# Strand edges and oily helices: designing a minibinder for a flatworm caspase domain

A surface made of strands and helices poses two chemical problems at once. Strand edges offer backbone groups that need precisely placed hydrogen-bond partners, while nonpolar side chains offer patches to bury away from water, often with charges close by. A 72-residue minibinder faced this mixture on a caspase family p10 domain-containing protein from Platyhelminthes, the flatworms. The sequence used may be only one domain of that protein.

Target sequence: MALDDGIFVCDGPLSNSKSADAATTTRRIPVEADLFIAYSVQPGYYAFRNSVNGSWFIRALSDVLLRYGNTLDLLSIMTRVNYEVAFEYESTAANPSFCGKKQMPSFVSTLTKHVIFPPKKHRNTSKLL

Starting binder sequence: QLSDDDTRYPNVSLKKLVKFLKKSDAKIKKEEGKAPGFILKLKADSSSDEDDEEALKNFTLQPINQALAEIQ

Co-folded model of the target and the binder:
Amino acid sequence: MALDDGIFVCDGPLSNSKSADAATTTRRIPVEADLFIAYSVQPGYYAFRNSVNGSWFIRALSDVLLRYGNTLDLLSIMTRVNYEVAFEYESTAANPSFCGKKQMPSFVSTLTKHVIFPPKKHRNTSKLL
Amino acid sequence: QLSDDDTRYPNVSLKKLVKFLKKSDAKIKKEEGKAPGFILKLKADSSSDEDDEEALKNFTLQPINQALAEIQ
Repeated sequence: MALDDGIFVCDGPLSNSKSADAATTTRRIPVEADLFIAYSVQPGYYAFRNSVNGSWFIRALSDVLLRYGNTLDLLSIMTRVNYEVAFEYESTAANPSFCGKKQMPSFVSTLTKHVIFPPKKHRNTSKLL
Repeated sequence: QLSDDDTRYPNVSLKKLVKFLKKSDAKIKKEEGKAPGFILKLKADSSSDEDDEEALKNFTLQPINQALAEIQ
């Protein structure tokens, strides 16, 4: 039932100036744009933790980020996380009711651009000077 | 860069992001009955500056139930 009033943004990565006041570079977008939300589990389901490695979701996310984070966009990263949790994790527990169970993550995106985490070598190299 | 027209490049080290996620995960463990989720909010000028600490403020790891309520 809510209406989105929108918000003006500068269209472009160069926020440093010269086109900031140009009417052709200022556009309205929804307030709810550019939001990304990841869920470790569907509503009403259990999320699993390993006492040594931590939650399944964060472990899988960490592994995918370290392997592919500099080359894949965020949505592709999260799709691989979905795969890792769905396929590579299954519970083992002393209580048989919690044994052999699965977990399914999901995500919601209103991103209007791709998101990629660049390698930091340019920044690190500059600091060595 | 021509890719800047359709791509954002958050300035954060992956190793630091992973450390943040694991640290935040440990905090959620203390809140029984909650599952981890995270929110990323990107602003139009998020590329203006420099350090990993500022870039990490765009990431929030929080309980899943609270994240779902914010979407509704």

All structures and outcomes here came from computation, not from experiment. Each trial mutated the reference, meaning the best binder so far, and was compared with it.

## The binder's loops

Trial 1 made p.Asp51Ser, and predicted binding was essentially unchanged. Neither the aspartate nor the serine held a lasting contact with the target from this loop, so removing the charge apparently mattered little. The starting design remained the reference.

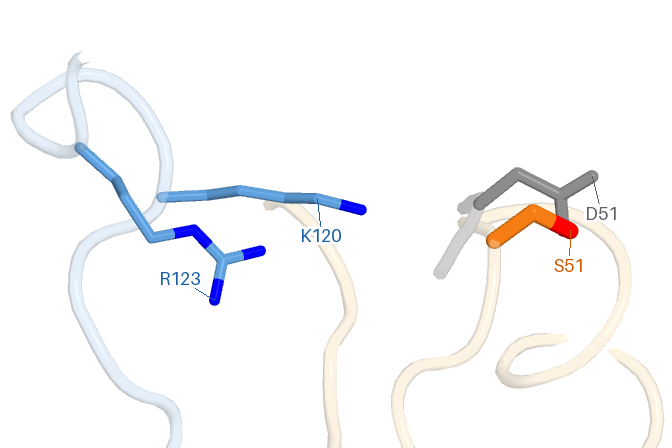
The binder's p.Asp51Ser with target Lys120 and Arg123, showing the old side chain in gray, the new one in orange and target residues in blue. The close-ups each come from a single predicted structure, whose polar contacts are dashed; the discussion ignores those that don't recur across predictions.

With p.Ala67Gly in trial 2, computed binding went up. Neither residue made a stable contact from this loop, but the binder shifted on the target. Binder Phe38 gained backbone hydrogen bonds to target Ser40 and a contact with Ile58, while binder Pro36 loosened its hold on Ser40. Glycine allows backbone angles that alanine disfavors, which may have let the chain settle differently. This design became the reference.

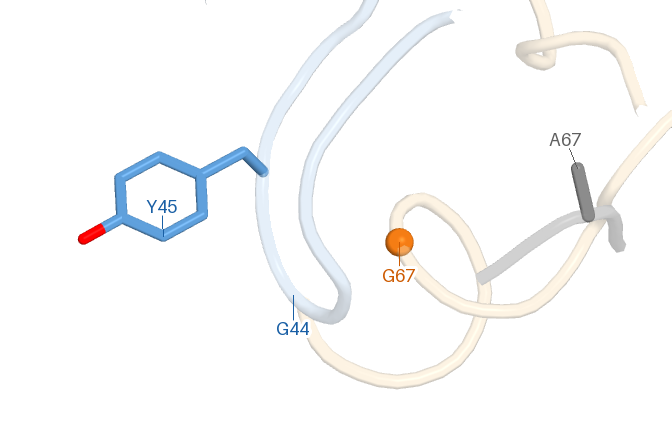
The binder's p.Ala67Gly with target Gly44 and Tyr45, the old binder overlaid on the new pose.

Trial 3 introduced p.Leu2Tyr, and predicted affinity was lower. Near the binder's N-terminus, the leucine had rested against target His114. Tyrosine kept that contact, reached Ile116 and hydrogen-bonded to Asp73. Elsewhere, binder Arg8 lost its salt bridge to target Asp34, and the bonds to target Ser40 moved back toward binder Pro36. The local gains did not explain the decline, and Leu2 stayed.

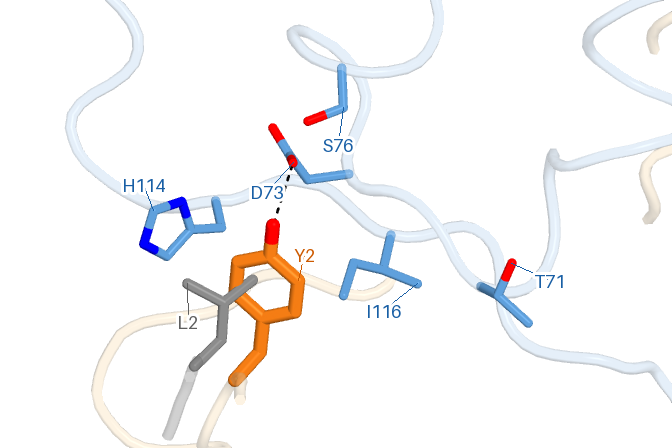
The binder's p.Leu2Tyr with target Asp73, His114 and Ile116.

## The first helix and the neighboring strands

Predicted binding was reduced by p.Leu14Gln in trial 4. On the binder's first helix, Leu14 had nestled among target Leu65, Gly69, Asn70 and Phe117. Glutamine still touched Leu65 and Gly69 and formed a hydrogen bond to Asn70, but it lost Phe117. A polar amide was probably a poor exchange for leucine in this largely oily spot, even with a partner available. The mutation was dropped.

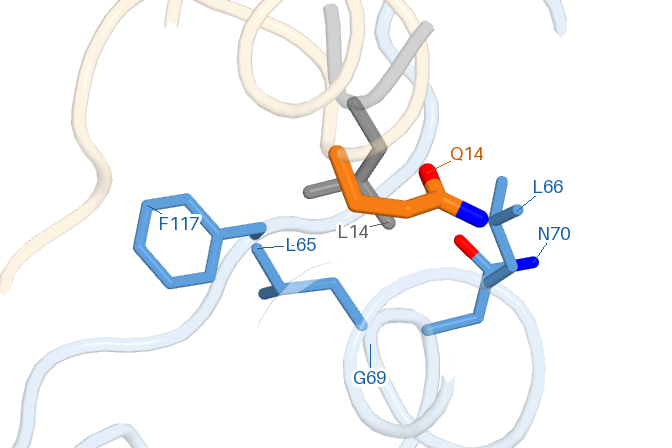
The binder's p.Leu14Gln with target Leu65, Gly69, Asn70 and Phe117.

Trial 5, p.Lys41Phe, left computed binding about where it was. In the binder's second strand, the lysine had leaned on target Ile37, whereas the phenylalanine met Leu35. Binder Gln66 and Gly67 also picked up hydrogen bonds to the target backbone at Gly44 and Ala47. Trading one nonpolar neighbor for another seemed to offer no net advantage, and the reference kept Lys41.

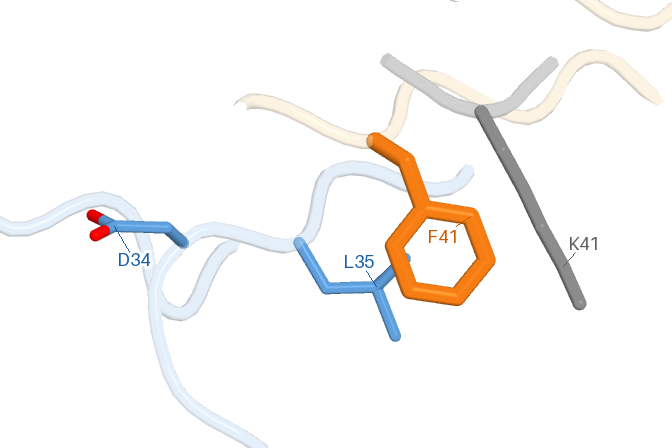
The binder's p.Lys41Phe with target Asp34 and Leu35, the old binder superposed on the new pose.

In trial 6, p.Leu61His lowered predicted affinity. From the third strand, the binder's Leu61 had lain against Ile58 on a target helix. Histidine found no lasting partner, and binder Phe38 lost touch with Ile58 too. The flat, more polar ring was likely less suited to covering this aliphatic side chain, and it was not kept.

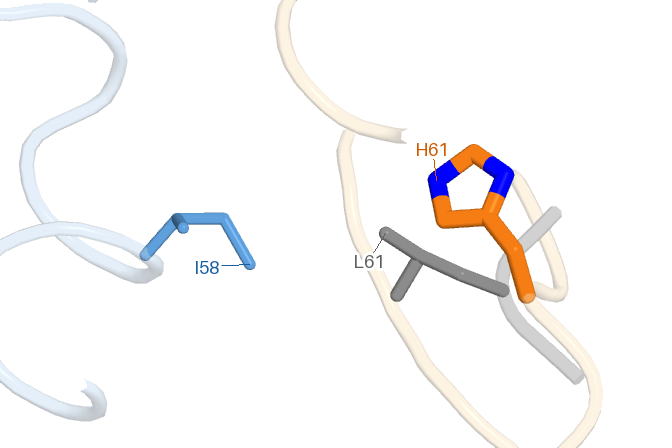
The binder's p.Leu61His with target Ile58.

Trial 7 tested p.Leu42Lys, and computed binding went down. Just beyond the binder's second strand, Leu42 had formed a backbone hydrogen bond with target Phe36. With lysine the pose shifted, and the residue bonded to the backbone of target Asp34 instead. It touched that acidic residue without forming a salt bridge. The added charge may have unsettled the end of the strand pairing, though the shift made the cause hard to isolate. Leu42 was retained.

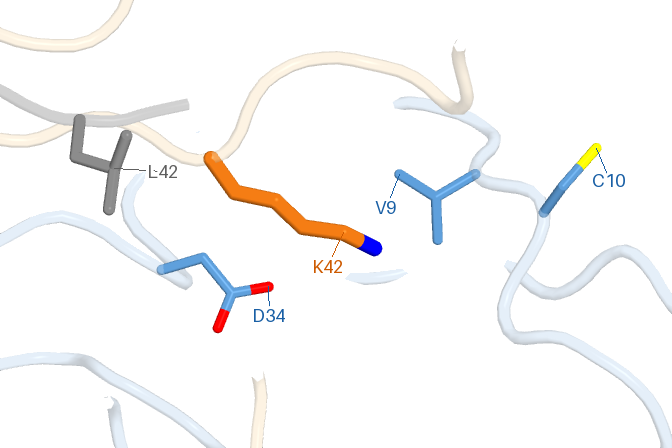
The binder's p.Leu42Lys with target Val9, Cys10 and Asp34, the old binder overlaid on the new pose.

The mutation in trial 8 was p.Asp25Glu, which made no appreciable difference to predicted binding. Asp25, on the binder's first helix, had formed a salt bridge with target Arg49, hydrogen-bonded to the side chain and backbone of Ser55, and touched Ile58. The longer glutamate gave up the salt bridge but preserved the Ser55 bonds and the Ile58 contact. That suggested the ion pair was dispensable while the other interactions held. The reference did not change.

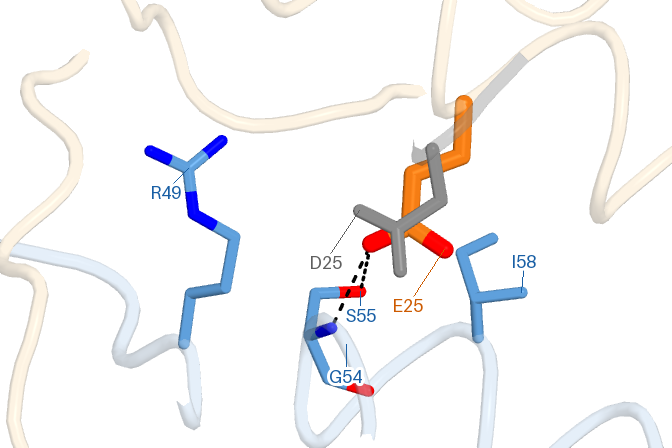
The binder's p.Asp25Glu with target Arg49, Ser55 and Ile58.

Trial 9 combined p.Tyr9Leu with p.Leu21Glu, and predicted affinity was far lower. In the first strand, Leu9 touched target Ile116 and Pro118 as the tyrosine had. On the helix, Glu21 still lay against the target's Leu61. The pose shifted, however, and binder Leu17 lost target Leu65. Burying a carboxylate against leucine is costly, making Glu21 the likelier cause, but neither mutation was tested alone. Both were discarded.

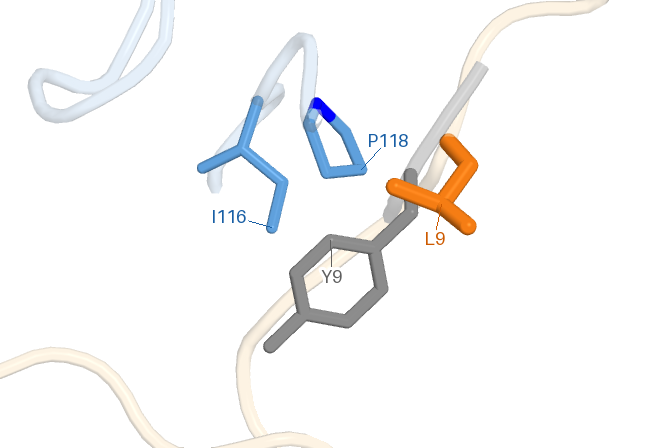
The binder's p.Tyr9Leu with target Ile116 and Pro118.

## Around target His114, Phe117 and Leu65

Trial 10 made p.Pro10Ile, and predicted binding was improved. Proline in the binder's first strand had contacted target Val115 and Phe117. Isoleucine kept both and added a backbone hydrogen bond with Ile116. Proline has no backbone NH to donate, whereas isoleucine has one and favors strand geometry, so the gain plausibly came from extending the pairing. Binder Asn11 also gained a backbone bond to target Lys120, while binder Arg8 lost its salt bridge to target Asp34. This became the new reference.

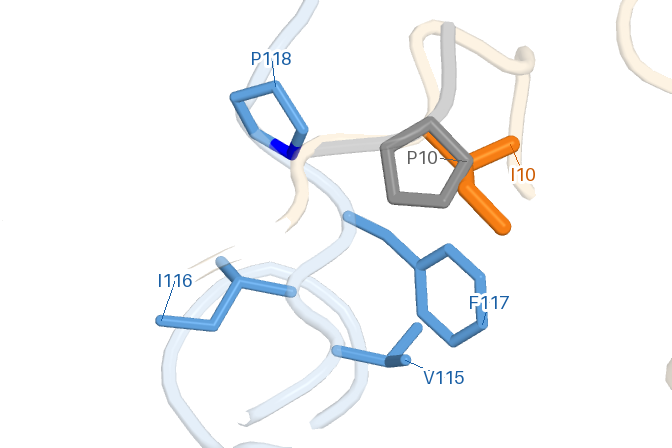
The binder's p.Pro10Ile with target Val115, Ile116 and Phe117.

Computed binding went down with p.Leu17Glu in trial 11. The binder's helix had placed Leu17 against target Leu65, and glutamate made no lasting contact in its place. A charged group that prefers water presumably left this oily patch less well covered. The mutation was not carried forward.

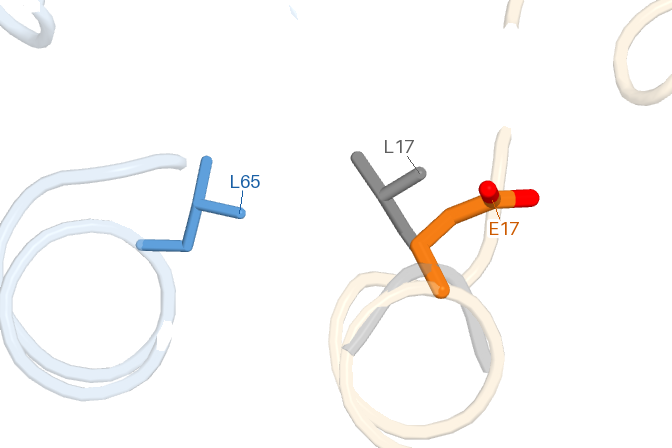
The binder's p.Leu17Glu with target Leu65.

In trial 12, p.Arg8Val reduced predicted binding. Like the arginine, valine touched target Lys113 and paired through its backbone with His114 and Ile116. Farther off, binder Asn11 lost its bond to target Lys120, and binder Leu40 lost target Val115. With the same partners at the mutated strand position, the contacts gave no clear explanation. Arg8 stayed.

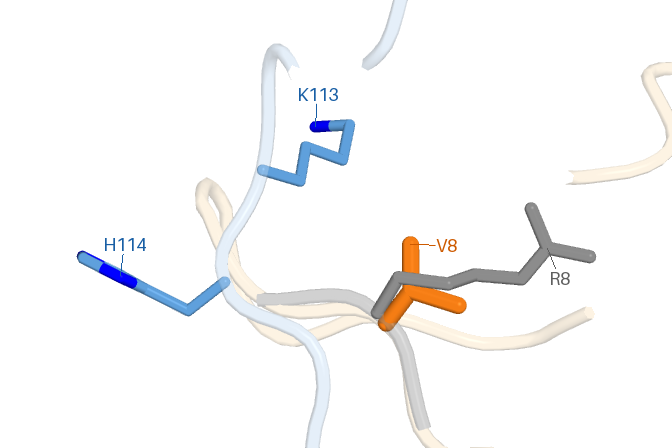
The binder's p.Arg8Val with target Lys113 and His114.

## Around target Arg49 and the binder's terminal segments

Trial 13 paired p.Lys29Ala with p.Ala69Ile, and predicted affinity was higher. On the binder's helix, Ala29 touched target Arg49 as the lysine had, without placing a positive charge beside it. In the fourth strand, Ile69 kept alanine's backbone bonds to target Ala47 and Arg49, along with its aromatic neighbors Tyr46, Phe48 and Phe98. Less repulsion, fuller burial among the rings, or both could account for the gain. The two mutations entered the reference together.

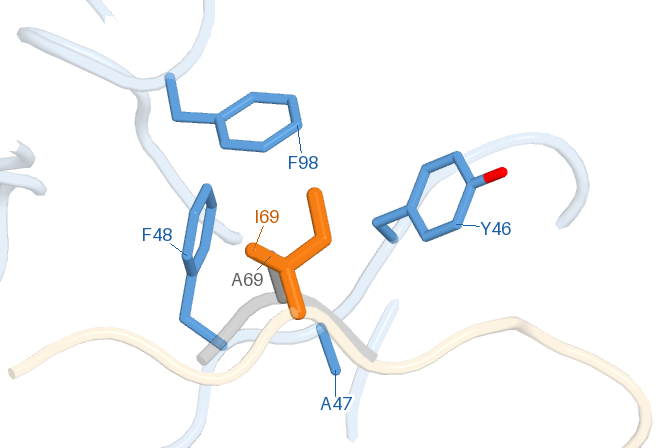
The binder's p.Ala69Ile with target Tyr46, Phe48 and Phe98.

Trial 14 brought p.Asp6Glu, with predicted binding about the same. In the binder's N-terminal loop, glutamate preserved the backbone hydrogen bond with target His114 but lost aspartate's additional contact with that residue. An interaction made mainly through the backbone probably depended little on side-chain length. The reference kept Asp6.

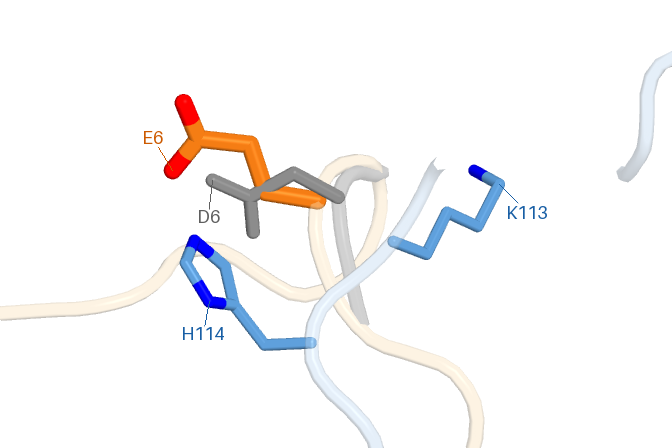
The binder's p.Asp6Glu with target Lys113 and His114.

Together, p.Tyr9Arg and p.Gly67Lys left computed binding level in trial 15. Arg9 took over tyrosine's contacts with target Ile116 and Pro118, perhaps using its hydrocarbon stem. Lys67 retained the backbone bond that Gly67 now made with target Ala47 and added a contact with Tyr46. Glycine was thus not essential in this combination, so flexibility alone was an uncertain explanation for trial 2. Neither mutation was adopted.

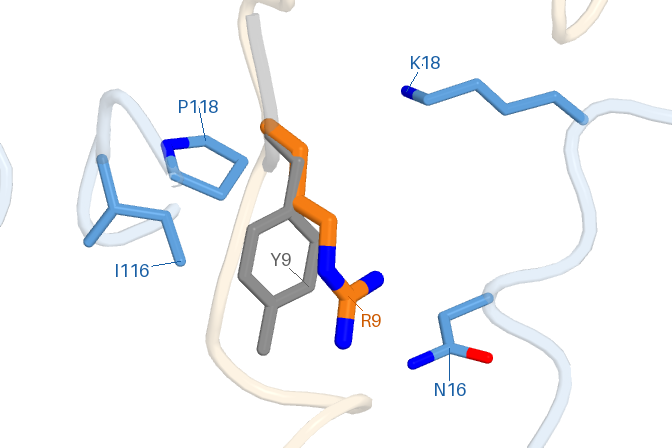
The binder's p.Tyr9Arg with target Ile116 and Pro118.

Predicted affinity hardly moved with p.Glu70Asp in trial 16. Glutamate in the binder's fourth strand had touched target Ser51. The shorter aspartate did too, while also meeting Arg49 and hydrogen-bonding to the Ser51 backbone. Such polar contacts may only repay the cost of displacing water. Glu70 remained.

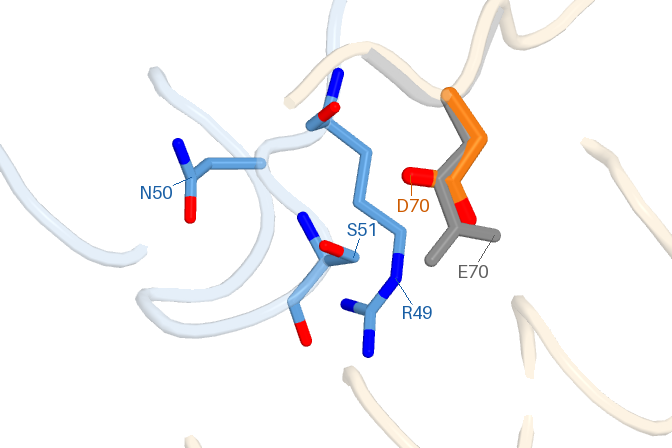
The binder's p.Glu70Asp with target Arg49 and Ser51.

Trial 17 joined p.Leu2Tyr to p.Gly37Lys, and predicted binding was effectively unchanged. Tyr2 again hydrogen-bonded to target Asp73 and contacted His114 and Ile116. In the second strand, Gly37 had only grazed target Ala38, whereas lysine reached Ile37 and Tyr39. The lysine may have offset a cost from the tyrosine, but the reference had also changed since trial 3, so compensation was not established. The pair was set aside.

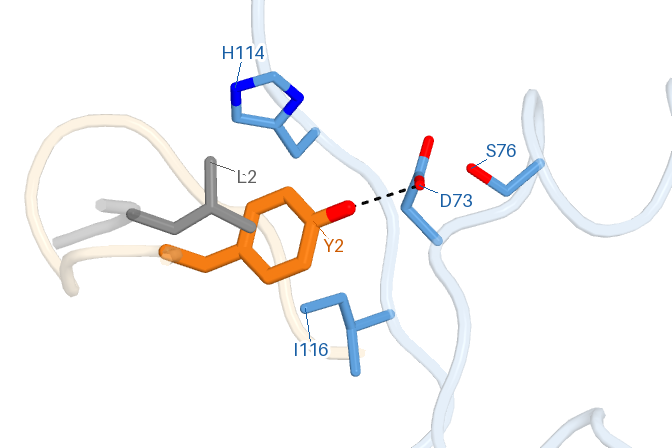
The binder's p.Leu2Tyr with target Asp73, His114 and Ile116.

In trial 18, p.Tyr9Arg with p.Gln72Asn produced no clear change in computed binding. Arg9 once more lay against target Ile116 and Pro118, and at the binder's C-terminus, Asn72 preserved glutamine's hydrogen bond to target Ser51. Each replacement apparently did much the same job as the original, and the reference stood.

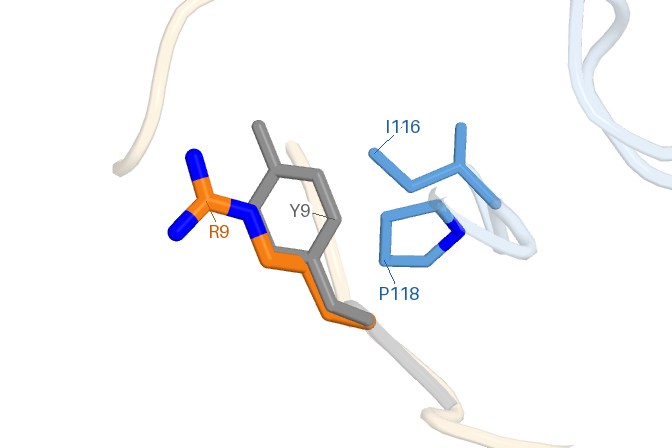
The binder's p.Tyr9Arg with target Ile116 and Pro118.

Trial 19 tested p.Gln72Asn alone, and predicted affinity stayed about the same. This time the hydrogen bond to target Ser51 gave way to a backbone hydrogen bond with Asn50. The terminal residue seemed able to swap polar partners at little cost. Gln72 was kept.

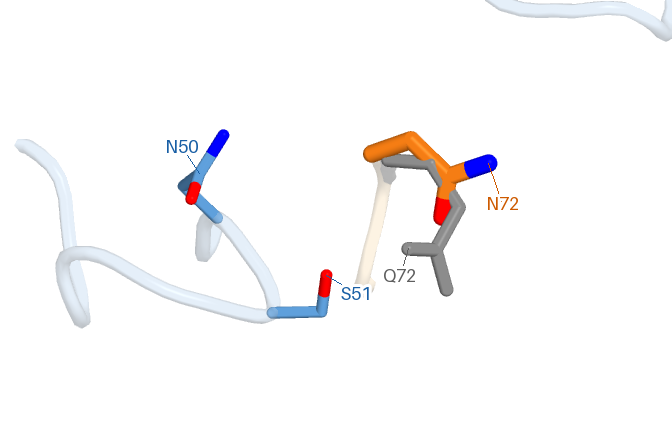
The binder's p.Gln72Asn with target Asn50 and Ser51.

## The whole interface

The best design was the reference set in trial 13, carrying p.Pro10Ile, p.Lys29Ala, p.Ala67Gly and p.Ala69Ile. Its predicted binding was far better than that of the starting binder, and its interface was modelled with confidence.

Final binder sequence: QLSDDDTRYINVSLKKLVKFLKKSDAKIAKEEGKAPGFILKLKADSSSDEDDEEALKNFTLQPINQGLIEIQ

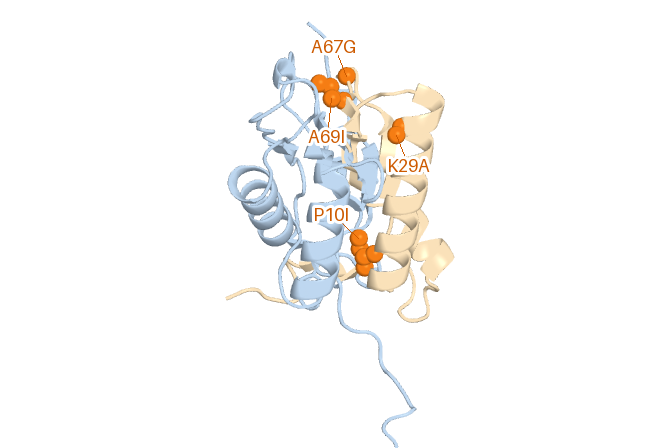
The final complex, with the target in pale blue, the binder in pale orange and side chains that differ from the start as orange spheres.

## What this target wants from a binder

The predictions favored backbone pairing along three stretches of the target. Binder residues 6 to 10 paired with target His114 and Ile116, residues 36 to 42 ran alongside target Asp34 to Ser40, and residues 67 to 71 followed target Ala47 to Ser51. At binder position 10, they favored a nonpolar strand-forming residue with a free backbone NH over proline. Isoleucine at 69, among the target's aromatic rings, was favored together with alanine at 29, beside target Arg49. Glycine was preferred to alanine at 67.

The predictions also favored nonpolar cover for the target's Ile58, Leu61, Leu65 and Phe117. Leucines at binder positions 14, 17 and 61 supplied part of it, and a polar or charged replacement at each was expected to hurt. Leu21 probably belonged with them, although it was changed only in a pair. Binder Val18, Phe38 and Ile71 made further nonpolar contacts that no trial tested. Binder Arg8 and Leu42 were also worth keeping, for less certain reasons, as was an acid at 25 that could hydrogen-bond to target Ser55.

There was more latitude at binder positions 6, 41, 51, 70 and 72, and arginine was tolerated at 9 in both pairings tried. What the predictions argued against most consistently was putting polar or charged groups on the target's oily helix face, even when the exchange bought a new hydrogen bond.